Side chains at the interface of a minibinder and a DUF4192 protein

The target is a DUF4192 family protein from Promicromonosporaceae, possibly a single domain of it. Its binding site combines a largely hydrophobic strand with neighboring helices and loops.

Target sequence: MSGIVPNQPLADDAALLAFASFLHDGVPPRWRTLWFVMLDGERRALPVIVPLDHVPDEPDVRTVNELGHAWHAMLHGEPGASILLMLERPGSADASFEDHAWGVALRAAAAEQDLAVAGFFLATADGVVALTPD

Starting minibinder, 71 residues: MRSARVRDLRTGRVEEVPIDDLPPEVRRRFEIAKEYIIELARELGKEDIPLRIFVILPETGLLYQFEMKVN

In silico complex, binder last:
């Protein structure tokens, strides 16, 4: 077996979950952090990943707009790009109204940039789960 | 003196690597990302919180973590 970890596309939900879980690393969160990972047209993680710490409980217009602008700038017109999102927070593993509000706002911000959302995950002390739209 | 935390995606192993020992491509990607992330932090009023930037070299399976301040 090769000693090299291959650069694998995050092509399905299991691969996305595994990557999100790796970034979370099982660490109980102390504050609310939004992770975003941009993916190229082959669903490979682009080389820069940014956790944004201390985001508010509910999405606010300024934060969401500035995130969308940053995504646009960092992608620089990458064809077929998509984004992997993870909201990491303390508290219950049960998704809250606020968690779903973040999902709605972030998907809208991505749509404004013609950017597909490959997945949206919630990470807590209990691990990482996918959050799907209602 | 500064270093990056390097994580092997295959094994989960972590080590500290001095900046001077990093691959040039990792340093270049970090410097570019730093520019964008500092600007984002300023726009959001988060200048007083440490920022984290991760650079991944997909072909090696290594994830490089940098911690920095906006100042």
């Amino acid at each position: 077996m090769s000693g090299i970890v291959p650069n694998q596309p995050l092509a399905d939900d299991a691969a996305l979950l595994a990557f999100a879980s790796f970034l979370h690393d099982g660490v109980p969160p102390r504050w609310r952090t939004l992770w975003f990972v941009m993916l190229d047209g082959e669903r490979r993680a682009l080389p820069v990943i940014v956790p944004l710490d201390h985001v508010p409980d509910e999405p606010d217009v300024r934060t969401v707009n500035e995130l969308g602008h940053a995504w646009h700038a960092m992608l620089h017109g990458e064809p077929g790009a998509s984004i992997l999102l993870m909201l990491e927070r303390p508290g219950s593993a049960d998704a809250s109204f606020e968690d779903h509000a973040w999902g709605v706002a972030l998907r809208a911000a991505a749509a404004e940039q013609d950017l597909a959302v490959a997945g949206f995950f919630l990470a807590t002390a209990d691990g990482v789960v996918a959050l799907t739209p209602d | 003196m500064r270093s990056a935390r390097v994580r092997d995606l295959r094994t989960g192993r972590v080590e500290e690597v001095p900046i001077d020992d990093l691959p040039p491509e990792v340093r270049r990607r970090f410097e570019i990302a730093k520019e964008y992330i500092i600007e984002l932090a300023r726009e959001l009023g988060k200048e007083d919180i440490p920022l984290r930037i991760f650079v991944i070299l997909p072909e090696t399976g290594l994830l490089y973590q940098f911690e920095m301040k906006v100042n």

The binder's third strand pairs with the target through backbone hydrogen bonds, from F54 to target I49 and from I56 to target P47. Its helix lays A33 and I37 on target V48 and V50, and Y36 on target A73 and M74. Binder R52 forms a salt bridge with target D53.

All structures and binding effects described here are computed predictions rather than measurements. Each candidate is built on the best design so far, called the template, and compared with it. Substitutions always refer to the binder.

The first candidate, I49E+E59G, ranks about level with the starting design. In a binder loop, glutamate 49 keeps isoleucine's contact with target H54 and adds a hydrogen bond to it. Position 59, previously without a steady partner, only grazes target V5 as glycine. An extra hydrogen bond need not pay, perhaps because water already satisfies such groups. The template is unchanged.

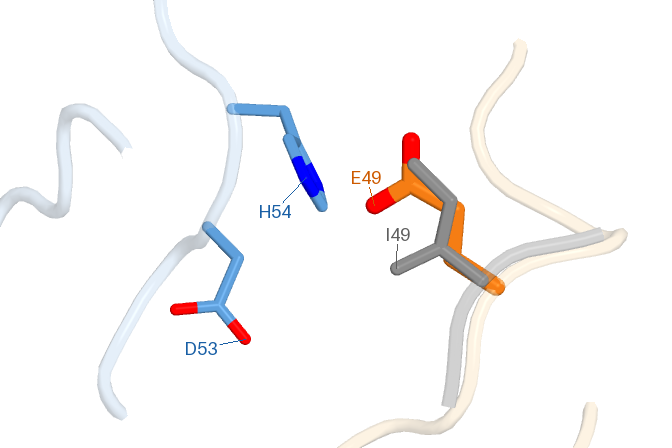
I49E near target D53 and H54, with the old side chain in gray, the new one in orange and target residues in blue. Dashes in these pictures mark polar contacts in a single prediction; the discussion ignores those that don't recur across predictions.

L9S+R52K+G61K ranks lower and is set aside. In the template, L9 rests on target F22, R52 lies against target P51 while pairing with D53, and G61 has no lasting contact. The candidate cannot be placed reliably, so its contacts are unknown. Serine offers less hydrophobic surface and lysine fewer ways to hydrogen-bond, but the cause remains open.

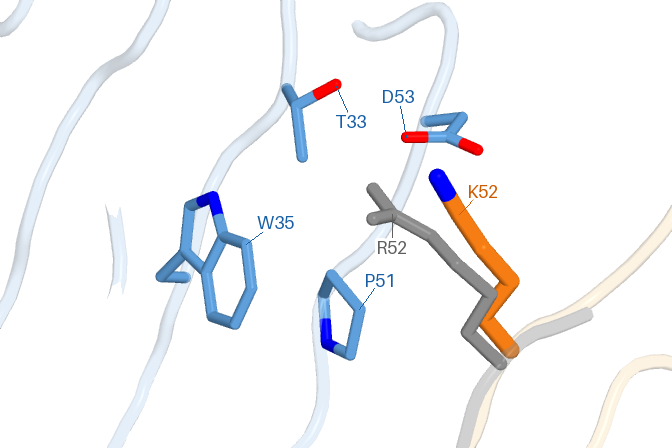
R52K with target T33, W35, P51 and D53.

R29A+A41I is a better predicted binder and becomes the template. Both substitutions lie in the helix. Alanine 29 gives up arginine's contact with target P47 and just brushes V48, while isoleucine 41 lightly reaches target L52, where alanine had no steady contact. Such faint contacts do not explain the gain.

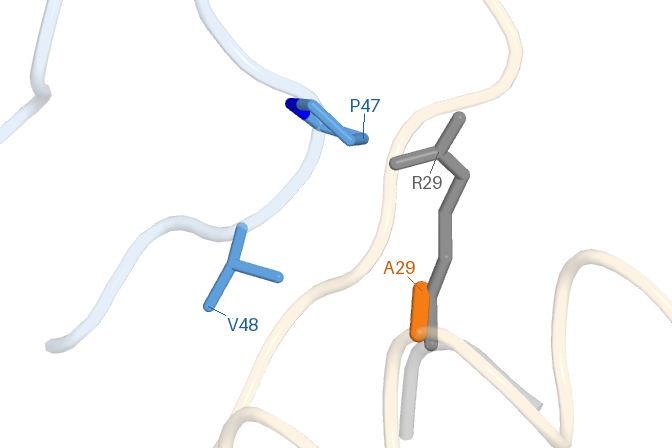
R29A beside target P47 and V48.

With I49V+P58V, predicted affinity is essentially unchanged, and the template stays. Valine 49 sits against target H54 as isoleucine did. Valine 58 keeps the loop's contact with target N7 and adds a backbone hydrogen bond to it; unlike proline, valine has an amide hydrogen to offer. The loss of proline's rigidity may offset that bond.

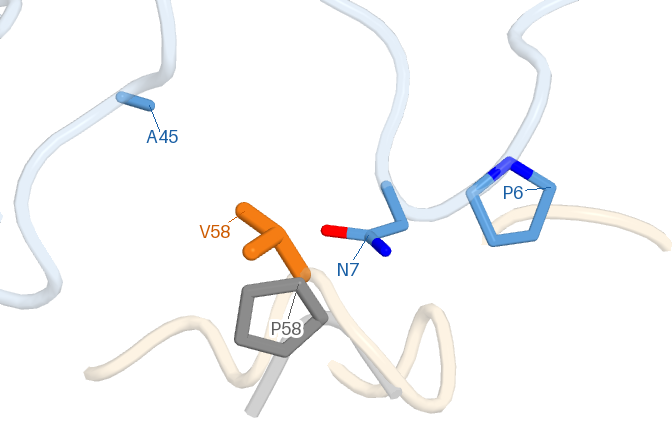
P58V with target P6, N7 and A45.

L40R+P58I is expected to hurt binding greatly and is dropped. On the helix, L40 fits against target E66, L67 and A70, whereas arginine only skims H69 and A70. Isoleucine 58 keeps proline's contact with target N7 and adds P6. The lost helix packing is the likelier cause, and the nearby target glutamate does not give the arginine a salt bridge.

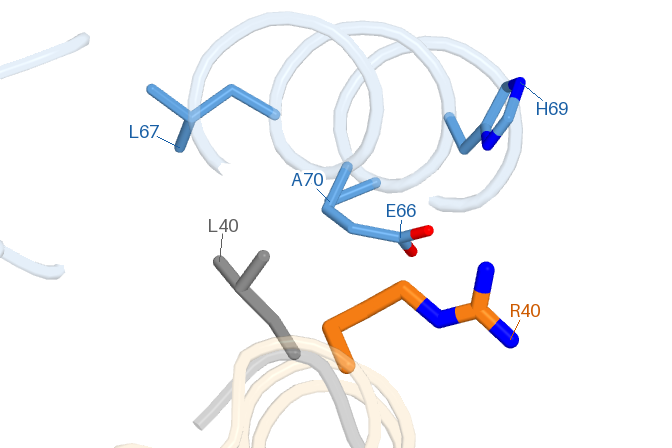
L40R among target E66, L67, H69 and A70.

I32E+L44R ranks higher, and both helix substitutions are carried forward. Position 32 has no steady target contact before or after. Arginine 44 trades leucine's packing on target L52, T63 and E66 for a hydrogen bond to the backbone of D53. Elsewhere, binder L9 gains a backbone bond to target G3, while binder R7 loses its salt bridge to target D25. Polar side chains may suit these helix positions, though their contributions cannot be separated.

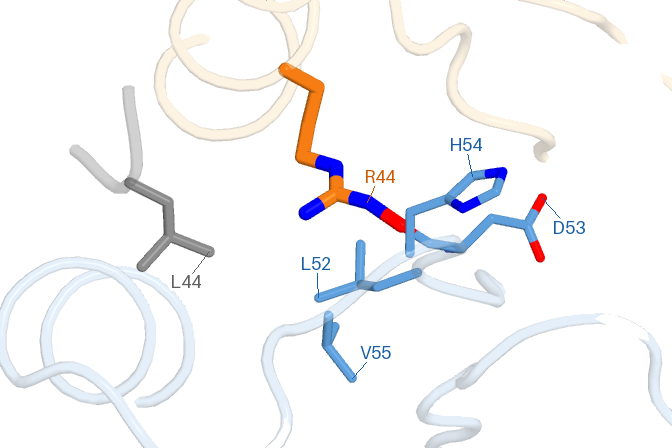
L44R with target L52, D53, H54 and V55, the old binder superimposed on the new pose.

For K34R+E39R+L40Y, predicted affinity decreases sharply, so the template stands. Beforehand, K34 has no steady partner, E39 grazes target E66, and L40 leans on that same glutamate. No trustworthy structure emerges for the candidate. Its helix becomes both more positive and bulkier, and this result cannot tell those effects apart.

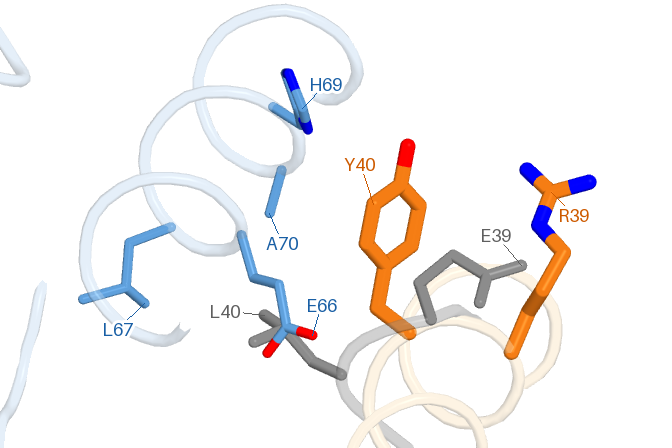
L40Y and E39R near target E66, L67, H69 and A70.

L51D+I53V+F54I, all in the pairing strand, is a much poorer predicted binder and is not kept. Position 51 loses its contact with target V50 and puts a negative charge near D53. Position 53 stays marginal. Isoleucine 54 retains the backbone bond and the contacts with target W35 and P51, but loses M1. The binder shifts, plausibly because repulsion replaces hydrophobic packing at position 51.

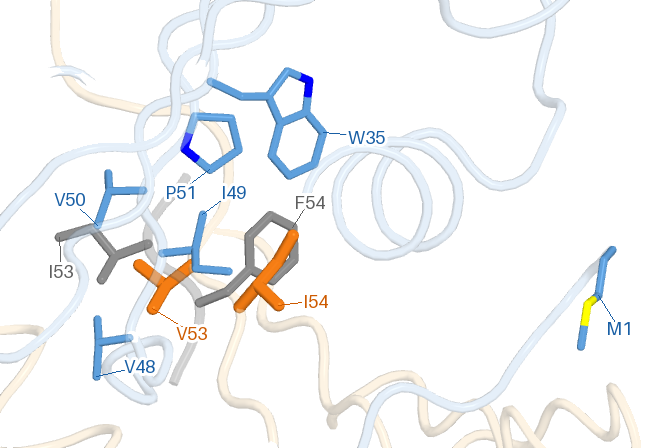
F54I and I53V with target M1, W35 and V48 through P51.

A33Q+I37N+R44L ranks far lower and is discarded. Glutamine 33 and asparagine 37 still meet target V48 and V50, and leucine 44 exchanges arginine's hydrogen bond for its earlier packing. However, the binder moves, and its Y36 leaves target M74. Polar amides pressed against valines probably shed water without finding new hydrogen bonds, although the reversal at position 44 may also contribute.

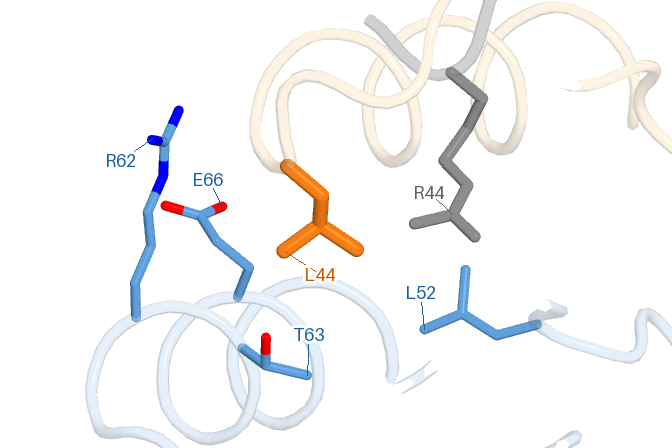
R44L with target L52, R62, T63 and E66, the old binder overlaid on the new pose.

L40Y+I49E+I56R is expected to help and becomes the template. Tyrosine 40 reaches target L52, T63 and L67, where leucine met E66. Glutamate 49 stays against target H54. In the strand, arginine 56 keeps isoleucine's backbone bond to target P47 and its contacts with V5, F22 and I49, and adds F19. Arginine's long chain and flat charged tip can suit aromatic surroundings.

Since I49E earlier belonged to a neutral candidate, positions 40 and 56 are the likelier sources of the gain. L40Y also appeared in a much poorer candidate, which suggests that its companions mattered there.

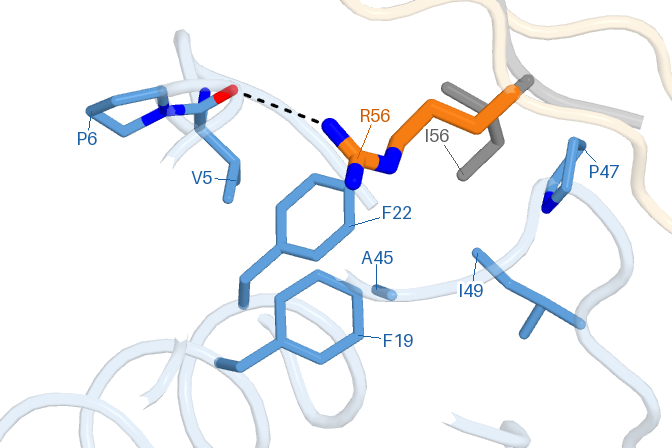
I56R among target V5, F19, F22, P47 and I49.

With Y36L+R52E+R56K, predicted affinity decreases steeply, and the template is retained. The substitutions remove the ring lying on target A73 and M74, reverse the charge facing target D53, and shorten the side chain reaching target F19 and F22. The modelled complex is too uncertain to supply new contacts. Repulsion from target D53 is a reasonable suspect, but it is not isolated.

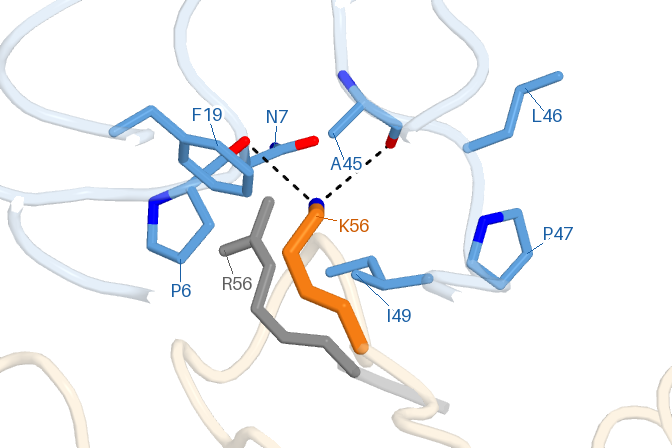
R56K near target P6, N7, F19, P47 and I49.

F54V+R56E ranks far lower and is left behind. Both strand positions keep their backbone hydrogen bonds. Valine 54 still touches target I49 and P51 but no longer reaches M1 or W35, and glutamate 56 loses all of arginine's packing, including that on target F19 and F22. Strand pairing appears insufficient unless the side chains also cover the adjacent hydrophobic surface.

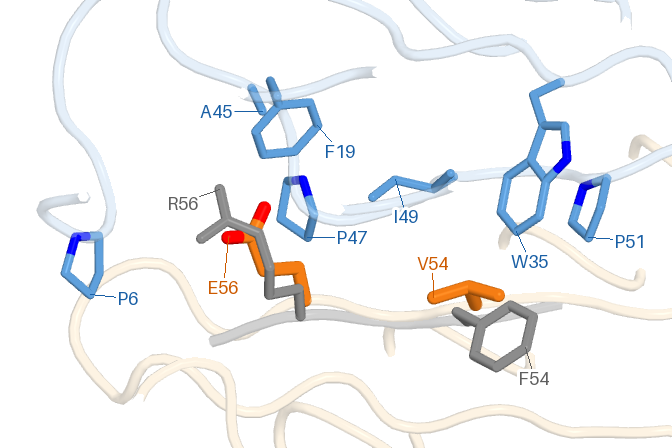
F54V and R56E with target F19, W35, P47, I49 and P51.

I37S+E49S is a far poorer predicted binder, leaving the template in place. Isoleucine 37 nestles against target F36 and V50, whereas serine scarcely reaches V50. Serine 49 replaces packing on target H54 with a hydrogen bond. The binder shifts, and its A33 and Y36 lose their packing too. Position 49 has tolerated other changes, so the missing hydrophobic bulk at 37 is the more probable cause.

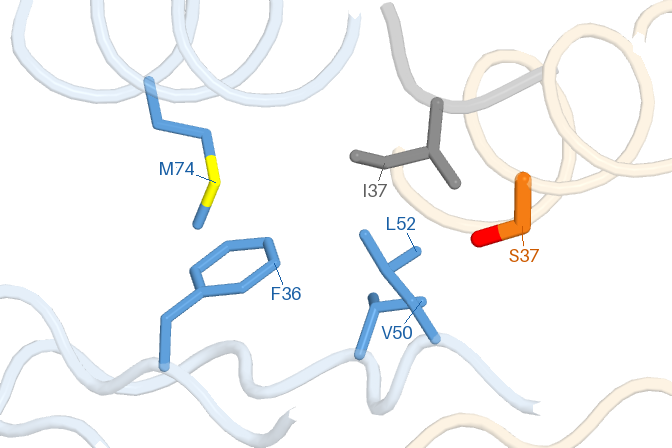
I37S beside target F36, V50, L52 and M74.

R56L+P58Y is expected to hurt binding severely and is not adopted. Leucine 56 keeps the backbone bond and the contact with target F22 but loses V5, F19 and I49. Tyrosine 58 adds target P6 and F19 to proline's contact with N7. Covering F19 from the loop apparently does not compensate, and binder I37, E49 and F54 lose contacts as well.

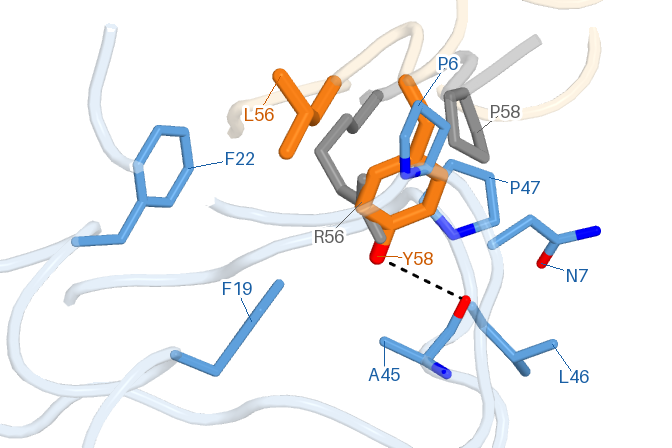
R56L and P58Y with target P6, N7, F19, F22 and P47.

Y36F+E47D+R56F ranks much lower, and the template holds. Without its hydroxyl, the ring at 36 meets target A70 instead of A73 and M74. Binder loop position 47 has no steady contact either way. Phenylalanine 56 keeps the backbone bond and touches target F19 and A45, but loses V5, F22 and I49 as the binder shifts. Shape and reach seem to matter more here than hydrophobicity alone.

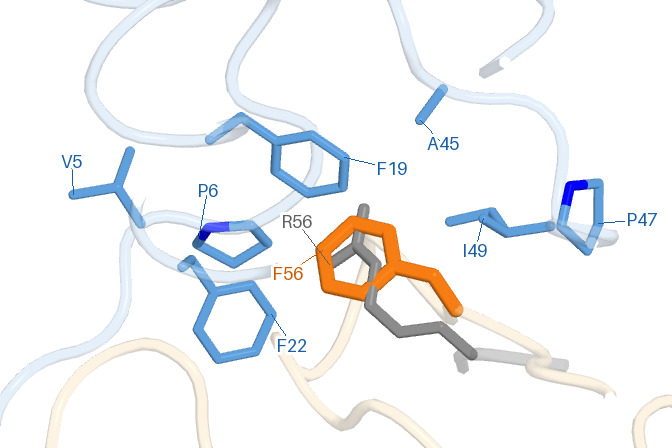
R56F among target V5, F19, F22, A45 and I49.

For Y36F+R52W, predicted affinity decreases greatly, and neither substitution is kept. The template's Y36 lies on target A73 and M74, and its R52 engages target P51 and D53. The candidate has no dependable binding arrangement to inspect. Tryptophan cannot form the salt bridge, but the missing tyrosine hydroxyl could also matter.

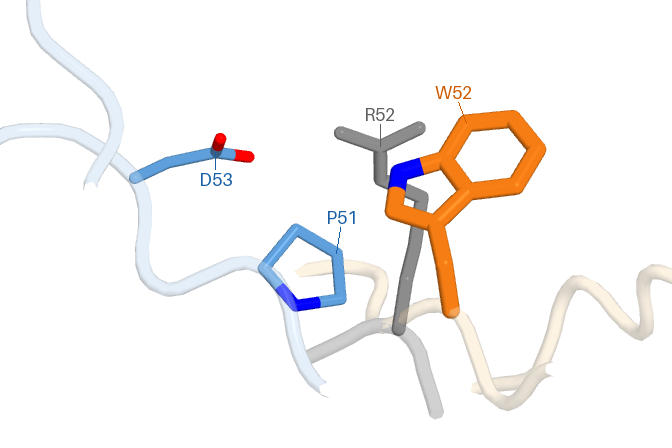
R52W beside target P51 and D53.

Y40D+E59D is a much poorer predicted binder and is set aside. Aspartate 40 gives up tyrosine's packing on target L52, T63 and L67 and brings a negative charge close to E66. Position 59 only brushes target N7 in either form. Lost packing and repulsion at position 40 probably account for the decline, and binder Y36 and I37 also lose some contact.

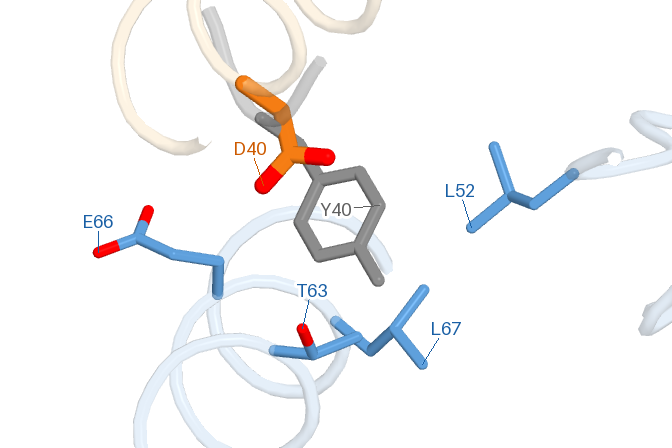
Y40D with target L52, T63, E66 and L67.

The best design overall carries R29A+I32E+L40Y+A41I+L44R+I49E+I56R. It ranks far higher than the start, and its interface is predicted with confidence. In this model, binder E32 hydrogen-bonds to target H76 and binder R44 rests on target T63. Neither contact was seen when those substitutions entered, so their roles are less certain.

Final sequence: MRSARVRDLRTGRVEEVPIDDLPPEVRRAFEEAKEYIIEYIRERGKEDEPLRIFVRLPETGLLYQFEMKVN

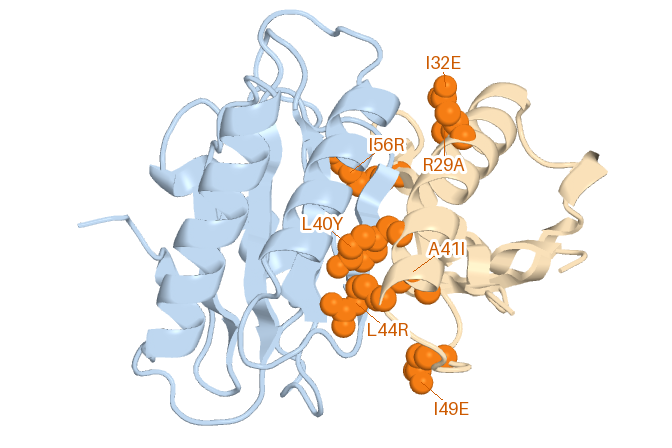
The whole final complex, with the target in pale blue, the binder in pale orange and side chains that differ from the start as orange spheres.

Against this target, the predictions favor a binder strand that hydrogen-bonds to the backbone of target P47 and I49 and carries large side chains. These are an aromatic ring at 54 for target M1, W35 and P51, an arginine at 56 spanning target V5, F19, F22 and I49, and an arginine at 52 for target D53. In a nearby binder loop, L9 adds cover for target F22.

On the binder helix, they favor a small nonpolar residue at 33 against target V48, tyrosine at 36 on target A73 and M74, a branched hydrophobic residue at 37 against target F36 and V50, and a large uncharged residue at 40 reaching target L52, T63 and L67. Binder positions 32, 44 and 49 accept charged side chains.

Because every substitution came with others, these preferences are inferences. The predictions argue against acidic residues near target D53 or E66, polar groups against target V48 and V50, and shorter side chains at binder positions 54 and 56, even when the backbone hydrogen bonds survive.